Biochemist: The target is the carrier domain of bovine mitochondrial acyl carrier protein: EGIKDRVLYVLKLYDKIDPEKLSVNSHFMKDLGLDSLDQVEIIMAMEDEFGFEIPDIDAEKLMCPQEIVDYIADKK

The starting nanobody is: EVQLVESGGRLVRTGGSLRLSCAASGRSISDFMMGWFRQAPGKEREVVAAIGRSGSISWHADFVKGRFTISRDNAKNTVYLQMNSLKPEDTAVYYCAAKENPLRLSYDYDYWGQGTQVTVSS

Structure prediction before any mutation:
Amino acid sequence: EGIKDRVLYVLKLYDKIDPEKLSVNSHFMKDLGLDSLDQVEIIMAMEDEFGFEIPDIDAEKLMCPQEIVDYIADKK
Amino acid sequence: EVQLVESGGRLVRTGGSLRLSCAASGRSISDFMMGWFRQAPGKEREVVAAIGRSGSISWHADFVKGRFTISRDNAKNTVYLQMNSLKPEDTAVYYCAAKENPLRLSYDYDYWGQGTQVTVSS
């Protein structure tokens, strides 16, 4: 509980994301128009928000908010 | 409040290797996401690589992927760029930069070094 709300809240702070297009299943590149650096910076921000490290091999697979939520839930 | 000084840039031959260093003072780099940028004559500055505060996540631009590696050593307060298989198109001034808030735009870093020249000859 609360992981999804926190993930979405952090993402709403990102200047490049149109909040009207943001949903838990919005693909960062295909739906939100972000590039690979944007995706990596988003995951770095999630490390800061939740206070634990996300290895590169895992981070590169997280392409929408729901995948981040599921990852964090599995690791906490 | 943090000062960044790059070093290690020099003339190297195509196919050669070079390691750049970015020494920080004033604050610990553990507070920052770090990046390397470059600017060739007549071109806009472009991001080369970035690394998160912990060092567990890094990113490399496609044009350097497999050849360059960013790393950090928080104990030495230093960031590195290992550059392998250098090409003439890698010729540029390379800048180290620090960003405290990773959610700002990718090029909107808070602190910048003065740059170190890398020249790759054929």

Structural biologist: All structures and mutation effects here are inferred from a model's predictions, not measured.

Biochemist: Numbering each chain sequentially, what does M33Y+S56Y+W59F do to the binder?

Structural biologist: It comes out behind the start in the prediction. Binder Tyr33 gains hydrogen bonds to target Met44 and Asp48. However, Tyr56 loses serine's bonds to target Glu47, Ile54 and Asp56, and Phe59 loses tryptophan's to target Ser36, probably outweighing that gain.

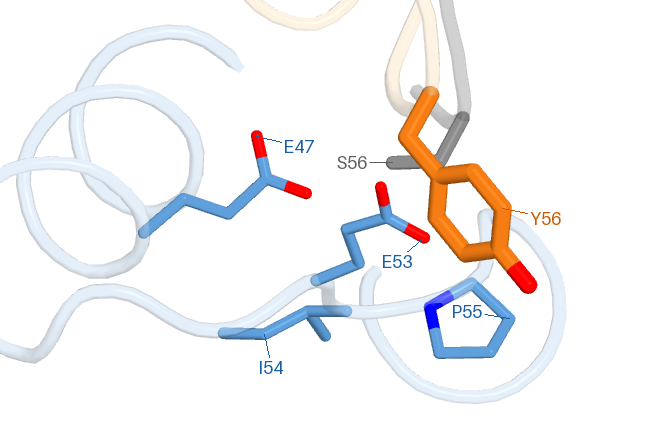
S56Y, with the old side chain gray, the new orange, and target Glu47, Glu53 and Ile54 blue. These views use one predicted model apiece and draw its polar contacts as dashes; the text follows the consensus of the predictions, so the two can differ.

Biochemist: And S54R+S56G+Y109W?

Structural biologist: This mutant is less likely to bind, by the model. Binder Arg54 still meets target Glu53, and Trp109 finds no steady partner. Gly56 keeps a backbone bond to target Asp56 but, lacking a hydroxyl, loses those to Glu47 and Ile54.

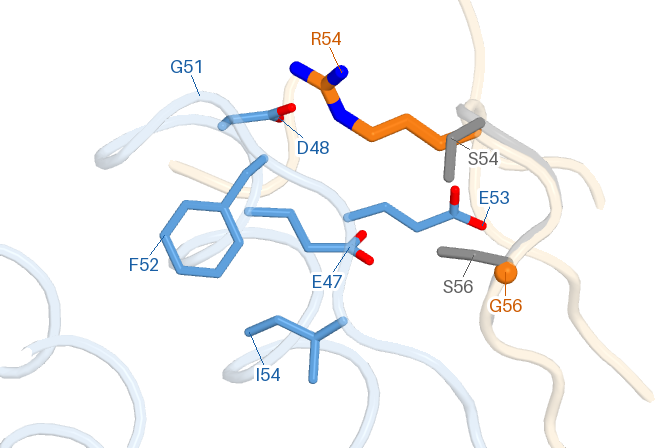
S56G and S54R near target Glu47, Glu53 and Ile54.

Biochemist: What about R53H+I57Y?

Structural biologist: It falls far behind in the prediction. Binder Arg53 normally pairs with target Asp48, while Ile57 nestles against the target's Ile43, Met44 and Ala59. Lost charge and added bulk could both hurt, but the model cannot place this mutant reliably.

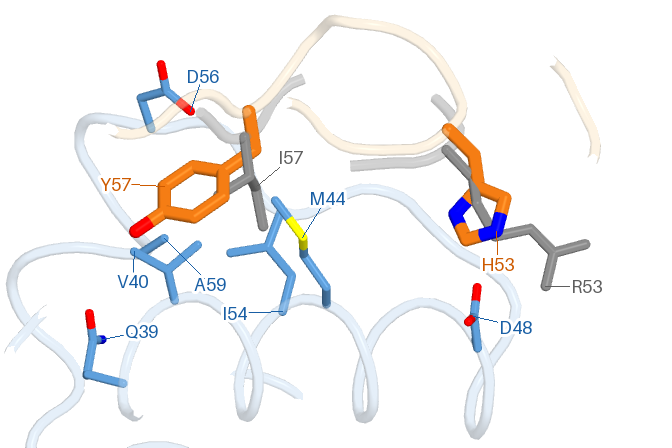
I57Y and R53H with target Val40, Met44 and Asp48.

Biochemist: How does S56I+I57H fare?

Structural biologist: The model rates it less likely to bind. Binder His57 hydrogen-bonds to target Ile54 and Asp56, but Ile56 loses all of serine's hydrogen bonds. A polar ring may also suit that largely greasy patch poorly.

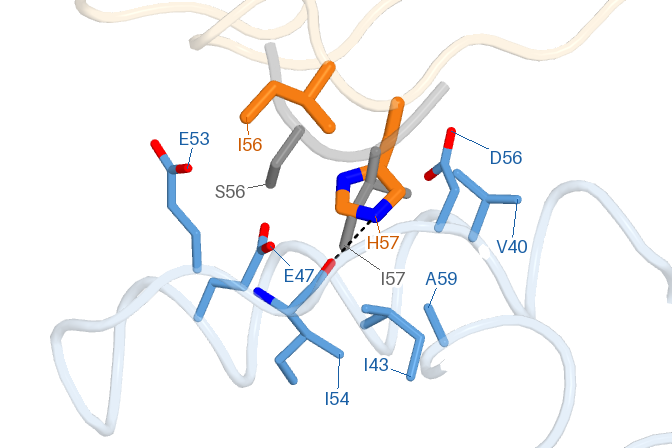
I57H and S56I beside target Ile43, Glu53, Ile54 and Asp56.

Biochemist: And A50V+S58T?

Structural biologist: That comes out ahead in the prediction and becomes the running best. Binder Ala50 only grazes target Leu37, whereas valine rests against both Leu37 and Met44. Thr58 gives up serine's hydrogen bonds to target Asp56, so fuller hydrophobic packing is a plausible cause, though neither mutation is tested alone.

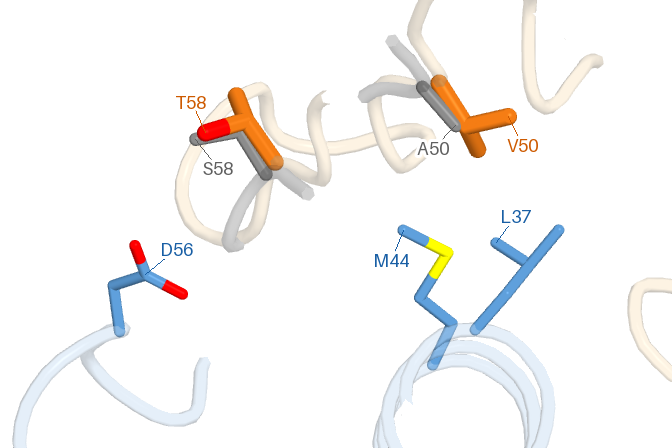
S58T and A50V with target Leu37, Met44 and Asp56.

Biochemist: What happens with G52Q+R53E+L103I?

Structural biologist: Binding is far less likely, by the model, and the arrangement is uncertain. Binder Glu53 puts a negative charge where arginine pairs with target Asp48, suggesting repulsion. Gln52 may crowd target Met44, and Ile103 may fit target Val10 and Tyr14 differently from leucine.

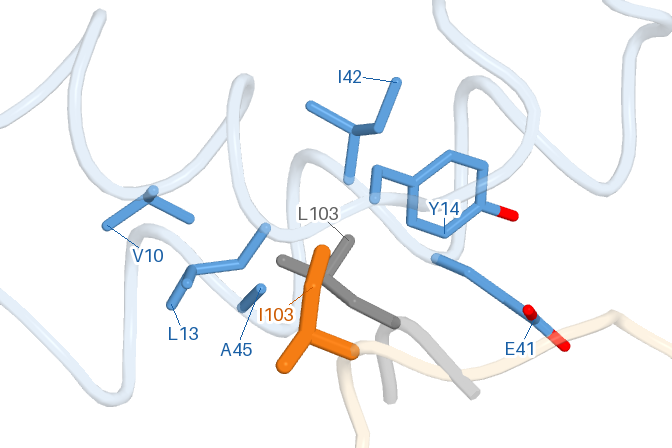
L103I among target Val10, Tyr14 and Ala45.

Biochemist: And R53N+S54K+L103F?

Structural biologist: The prediction puts it behind the running best. Binder Asn53 reduces the salt bridge with target Asp48 to a hydrogen bond. Phe103 leaves leucine's place against target Val10, Tyr14 and Ala45, and Lys54's added contacts with target Glu47 and Phe52 apparently cannot compensate.

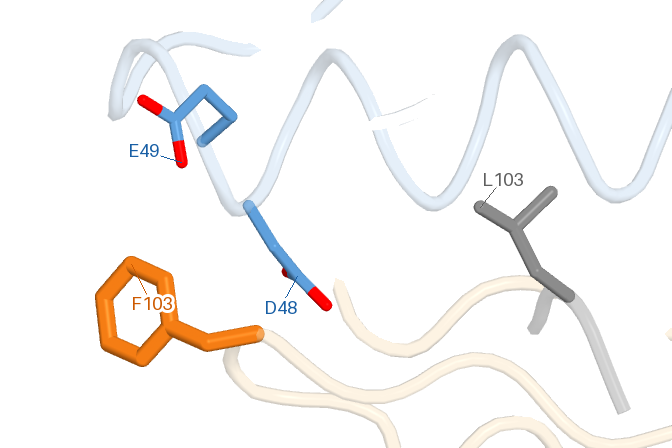
L103F near target Asp48 and Glu49, with the old binder laid onto the new pose.

Biochemist: What of S56K+I57Y+W59Y?

Structural biologist: It lands far behind in the prediction, with no trustworthy structure. The replaced binder residues supply hydrogen bonds to target Ile54 and Ser36 and packing around Val40 and Ile43, so several neighbouring anchors may be disturbed together.

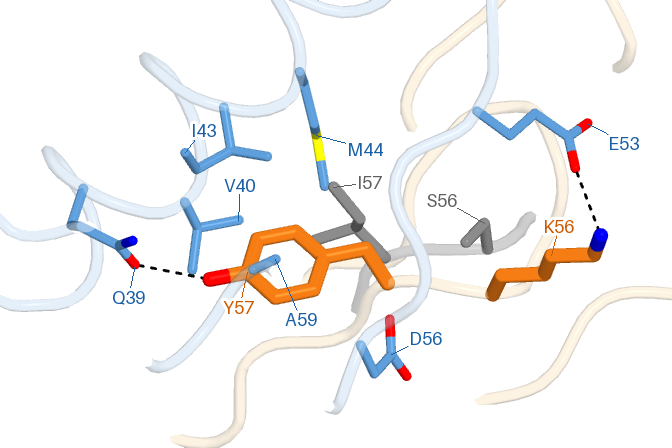
I57Y and S56K with target Ile43, Met44 and Glu53.

Biochemist: How about S54L+S56M+T58R?

Structural biologist: By the model, it is less likely to bind. Binder Leu54 adds contact with target Glu47, while Arg58 merely brushes target Asp56. Met56 reaches target Pro55 but loses the bond to Ile54's backbone, which extra packing seems not to replace.

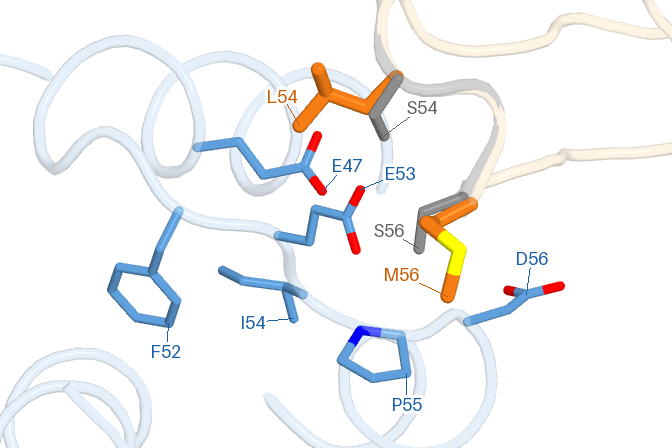
S56M and S54L beside target Glu47, Glu53 and Pro55.

Biochemist: And M33V+I57R+Y109D?

Structural biologist: This one comes out far behind in the prediction. Binder Arg57 forms salt bridges with target Glu47 and Asp56, but holding a charge against Val40, Ile43 and Met44 may be costly. Binder Ser56 also loses its bond to target Ile54, and neither Val33 nor Asp109 keeps contact with target Glu41.

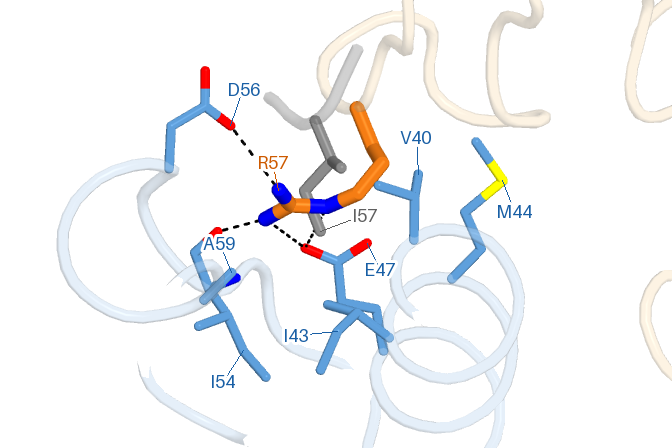
I57R among target Ile43, Met44, Glu47 and Asp56.

Biochemist: What does G52M+S56R+R104Y do?

Structural biologist: It makes binding much less likely, by the model, and leaves the new contacts unclear. Binder Gly52 lies near target Met44 and Ser56 bonds to target Ile54, so long replacements may not fit. Binder Arg104 only skims target Tyr14 and Glu41 beforehand.

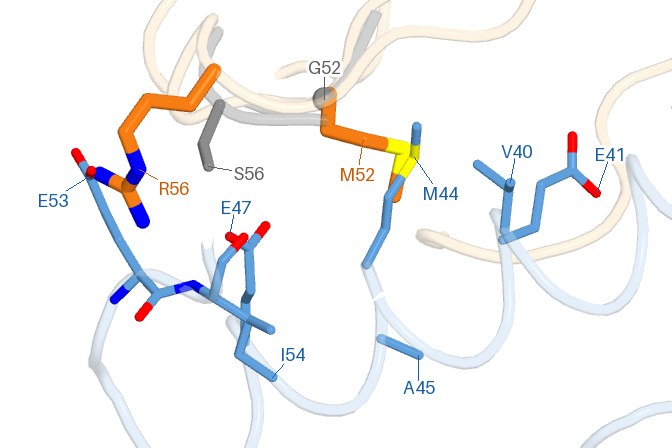
S56R and G52M laid onto the earlier pose, near target Met44, Glu53 and Ile54.

Biochemist: And R53L+S106E?

Structural biologist: The mutant falls behind in the prediction. Binder Leu53 loses the salt bridge to target Asp48, and Glu106 loses serine's contacts with target Leu37 and Glu41. That target glutamate probably repels the new one.

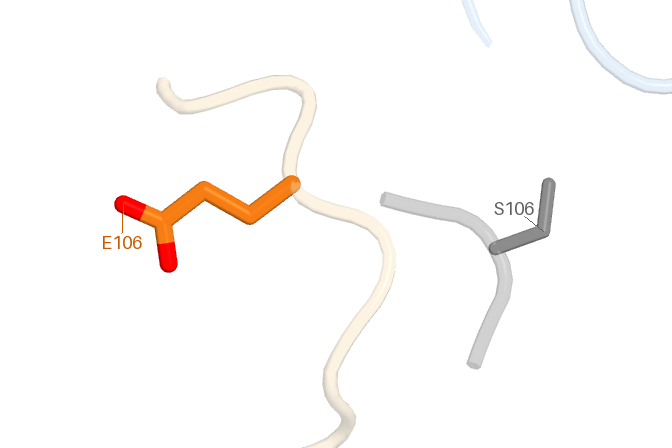
S106E, with the old binder laid onto the new pose and no target residue close enough to draw.

Biochemist: How does S54R+R104K+L105P do?

Structural biologist: It is more likely to bind, by the model, and becomes the running best. Binder Arg54 keeps contact with target Glu53 and adds packing and a hydrogen bond to Glu47's backbone. Lys104 hardly touches the target, and Pro105 drops leucine's contact with target Lys16. Arginine suits this acidic edge, but S54R also appears in an earlier losing mutant, so credit is uncertain.

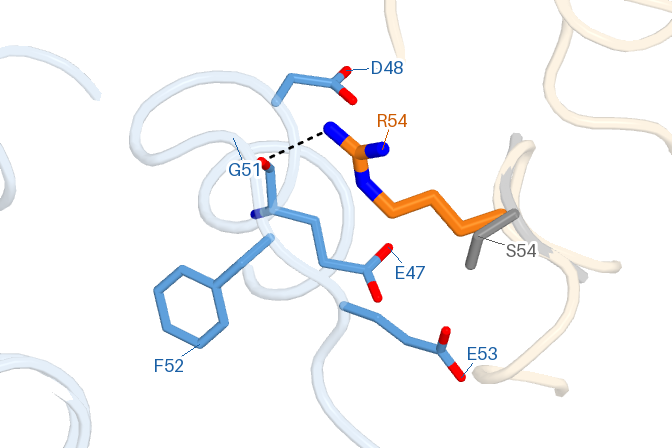
S54R beside target Glu47, Asp48 and Glu53.

Biochemist: And R54S+L103N+Y107R?

Structural biologist: The prediction places it behind. Binder Arg107, unlike tyrosine, reaches target Asp35 and Leu37, though it sits near positively charged Lys16. Asn103 trades leucine's hydrophobic patch for target Leu13 and Asp15, and binder Pro102 slips off target Glu41 and Met44.

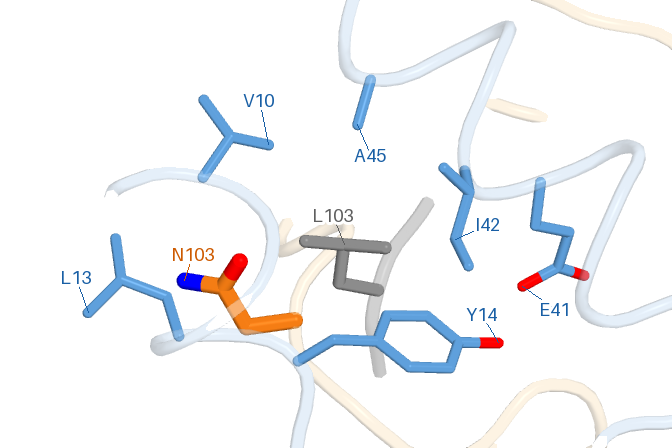
L103N with target Val10, Leu13, Tyr14 and Ile42.

Biochemist: What about just L103N+Y107R?

Structural biologist: It too comes out behind in the prediction, even with binder Arg54 retained. Arg107 again pairs with target Asp35, but Asn103 abandons target Val10, Tyr14, Ile42 and Ala45, and binder Pro102 and Ser106 lose target Glu41. The lost packing probably outweighs the salt bridge.

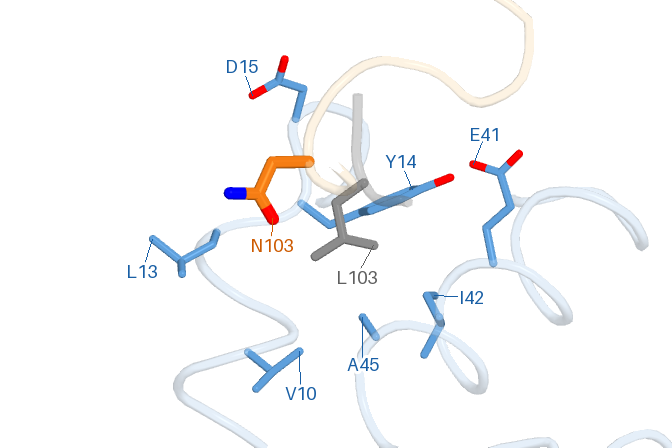
L103N near target Leu13, Tyr14 and Asp15.

Biochemist: And P102G+L103N+Y107R?

Structural biologist: This mutant comes out ahead in the prediction and is kept. Only P102G separates it from the previous one, so glycine makes the difference in this setting. It sacrifices proline's packing on target Glu41, Met44 and Ala45, but may let the loop rearrange. Binder Asn103 now hydrogen-bonds to target Glu49, Lys104 meets target Leu13, and Arg107 pairs with target Asp35 and Asp38.

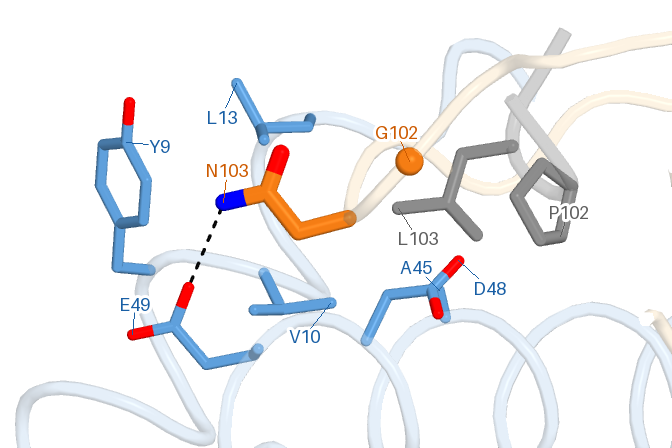
L103N and P102G near target Ala45, Asp48 and Glu49, with the old binder laid onto the new pose.

Biochemist: Which design is best overall?

Structural biologist: The one carrying A50V+S54R+S58T+P102G+L103N+R104K+L105P+Y107R, far ahead of the start in the prediction and with a confidently modelled interface: EVQLVESGGRLVRTGGSLRLSCAASGRSISDFMMGWFRQAPGKEREVVAVIGRRGSITWHADFVKGRFTISRDNAKNTVYLQMNSLKPEDTAVYYCAAKENGNKPSRDYDYWGQGTQVTVSS

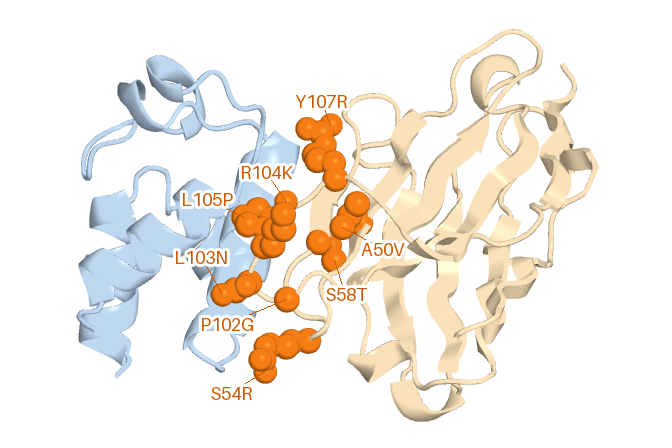
The final complex, target pale blue and binder pale orange, with side chains changed from the start as orange spheres.

Biochemist: So what does this target want from a binder?

Structural biologist: The predictions favor a hydrophobic centre ringed by positive charges. Binder Met33, Val47, Val50, Ile57 and Trp59 cover the target's helical surface around Leu37, Val40, Ile43 and Met44. Around them, binder Arg53 and Arg54 pair with target Asp48, Lys99 with target Glu41, and Arg107 with target Asp35 and Asp38. The binder's small, polar Ser56 bonds to target Ile54's backbone.

They also favor a nonpolar cover for target Val10, Tyr14 and Ala45. Binder Leu103 provides it at the start and Pro105 in the final design, where flexible Gly102 seems to accommodate Asn103 and Arg107.

Judging from combined mutations, the predictions argue against replacing binder Arg53 or Ser56, enlarging Gly52, putting rings or charge at position 57, and pointing acidic side chains at the target's own.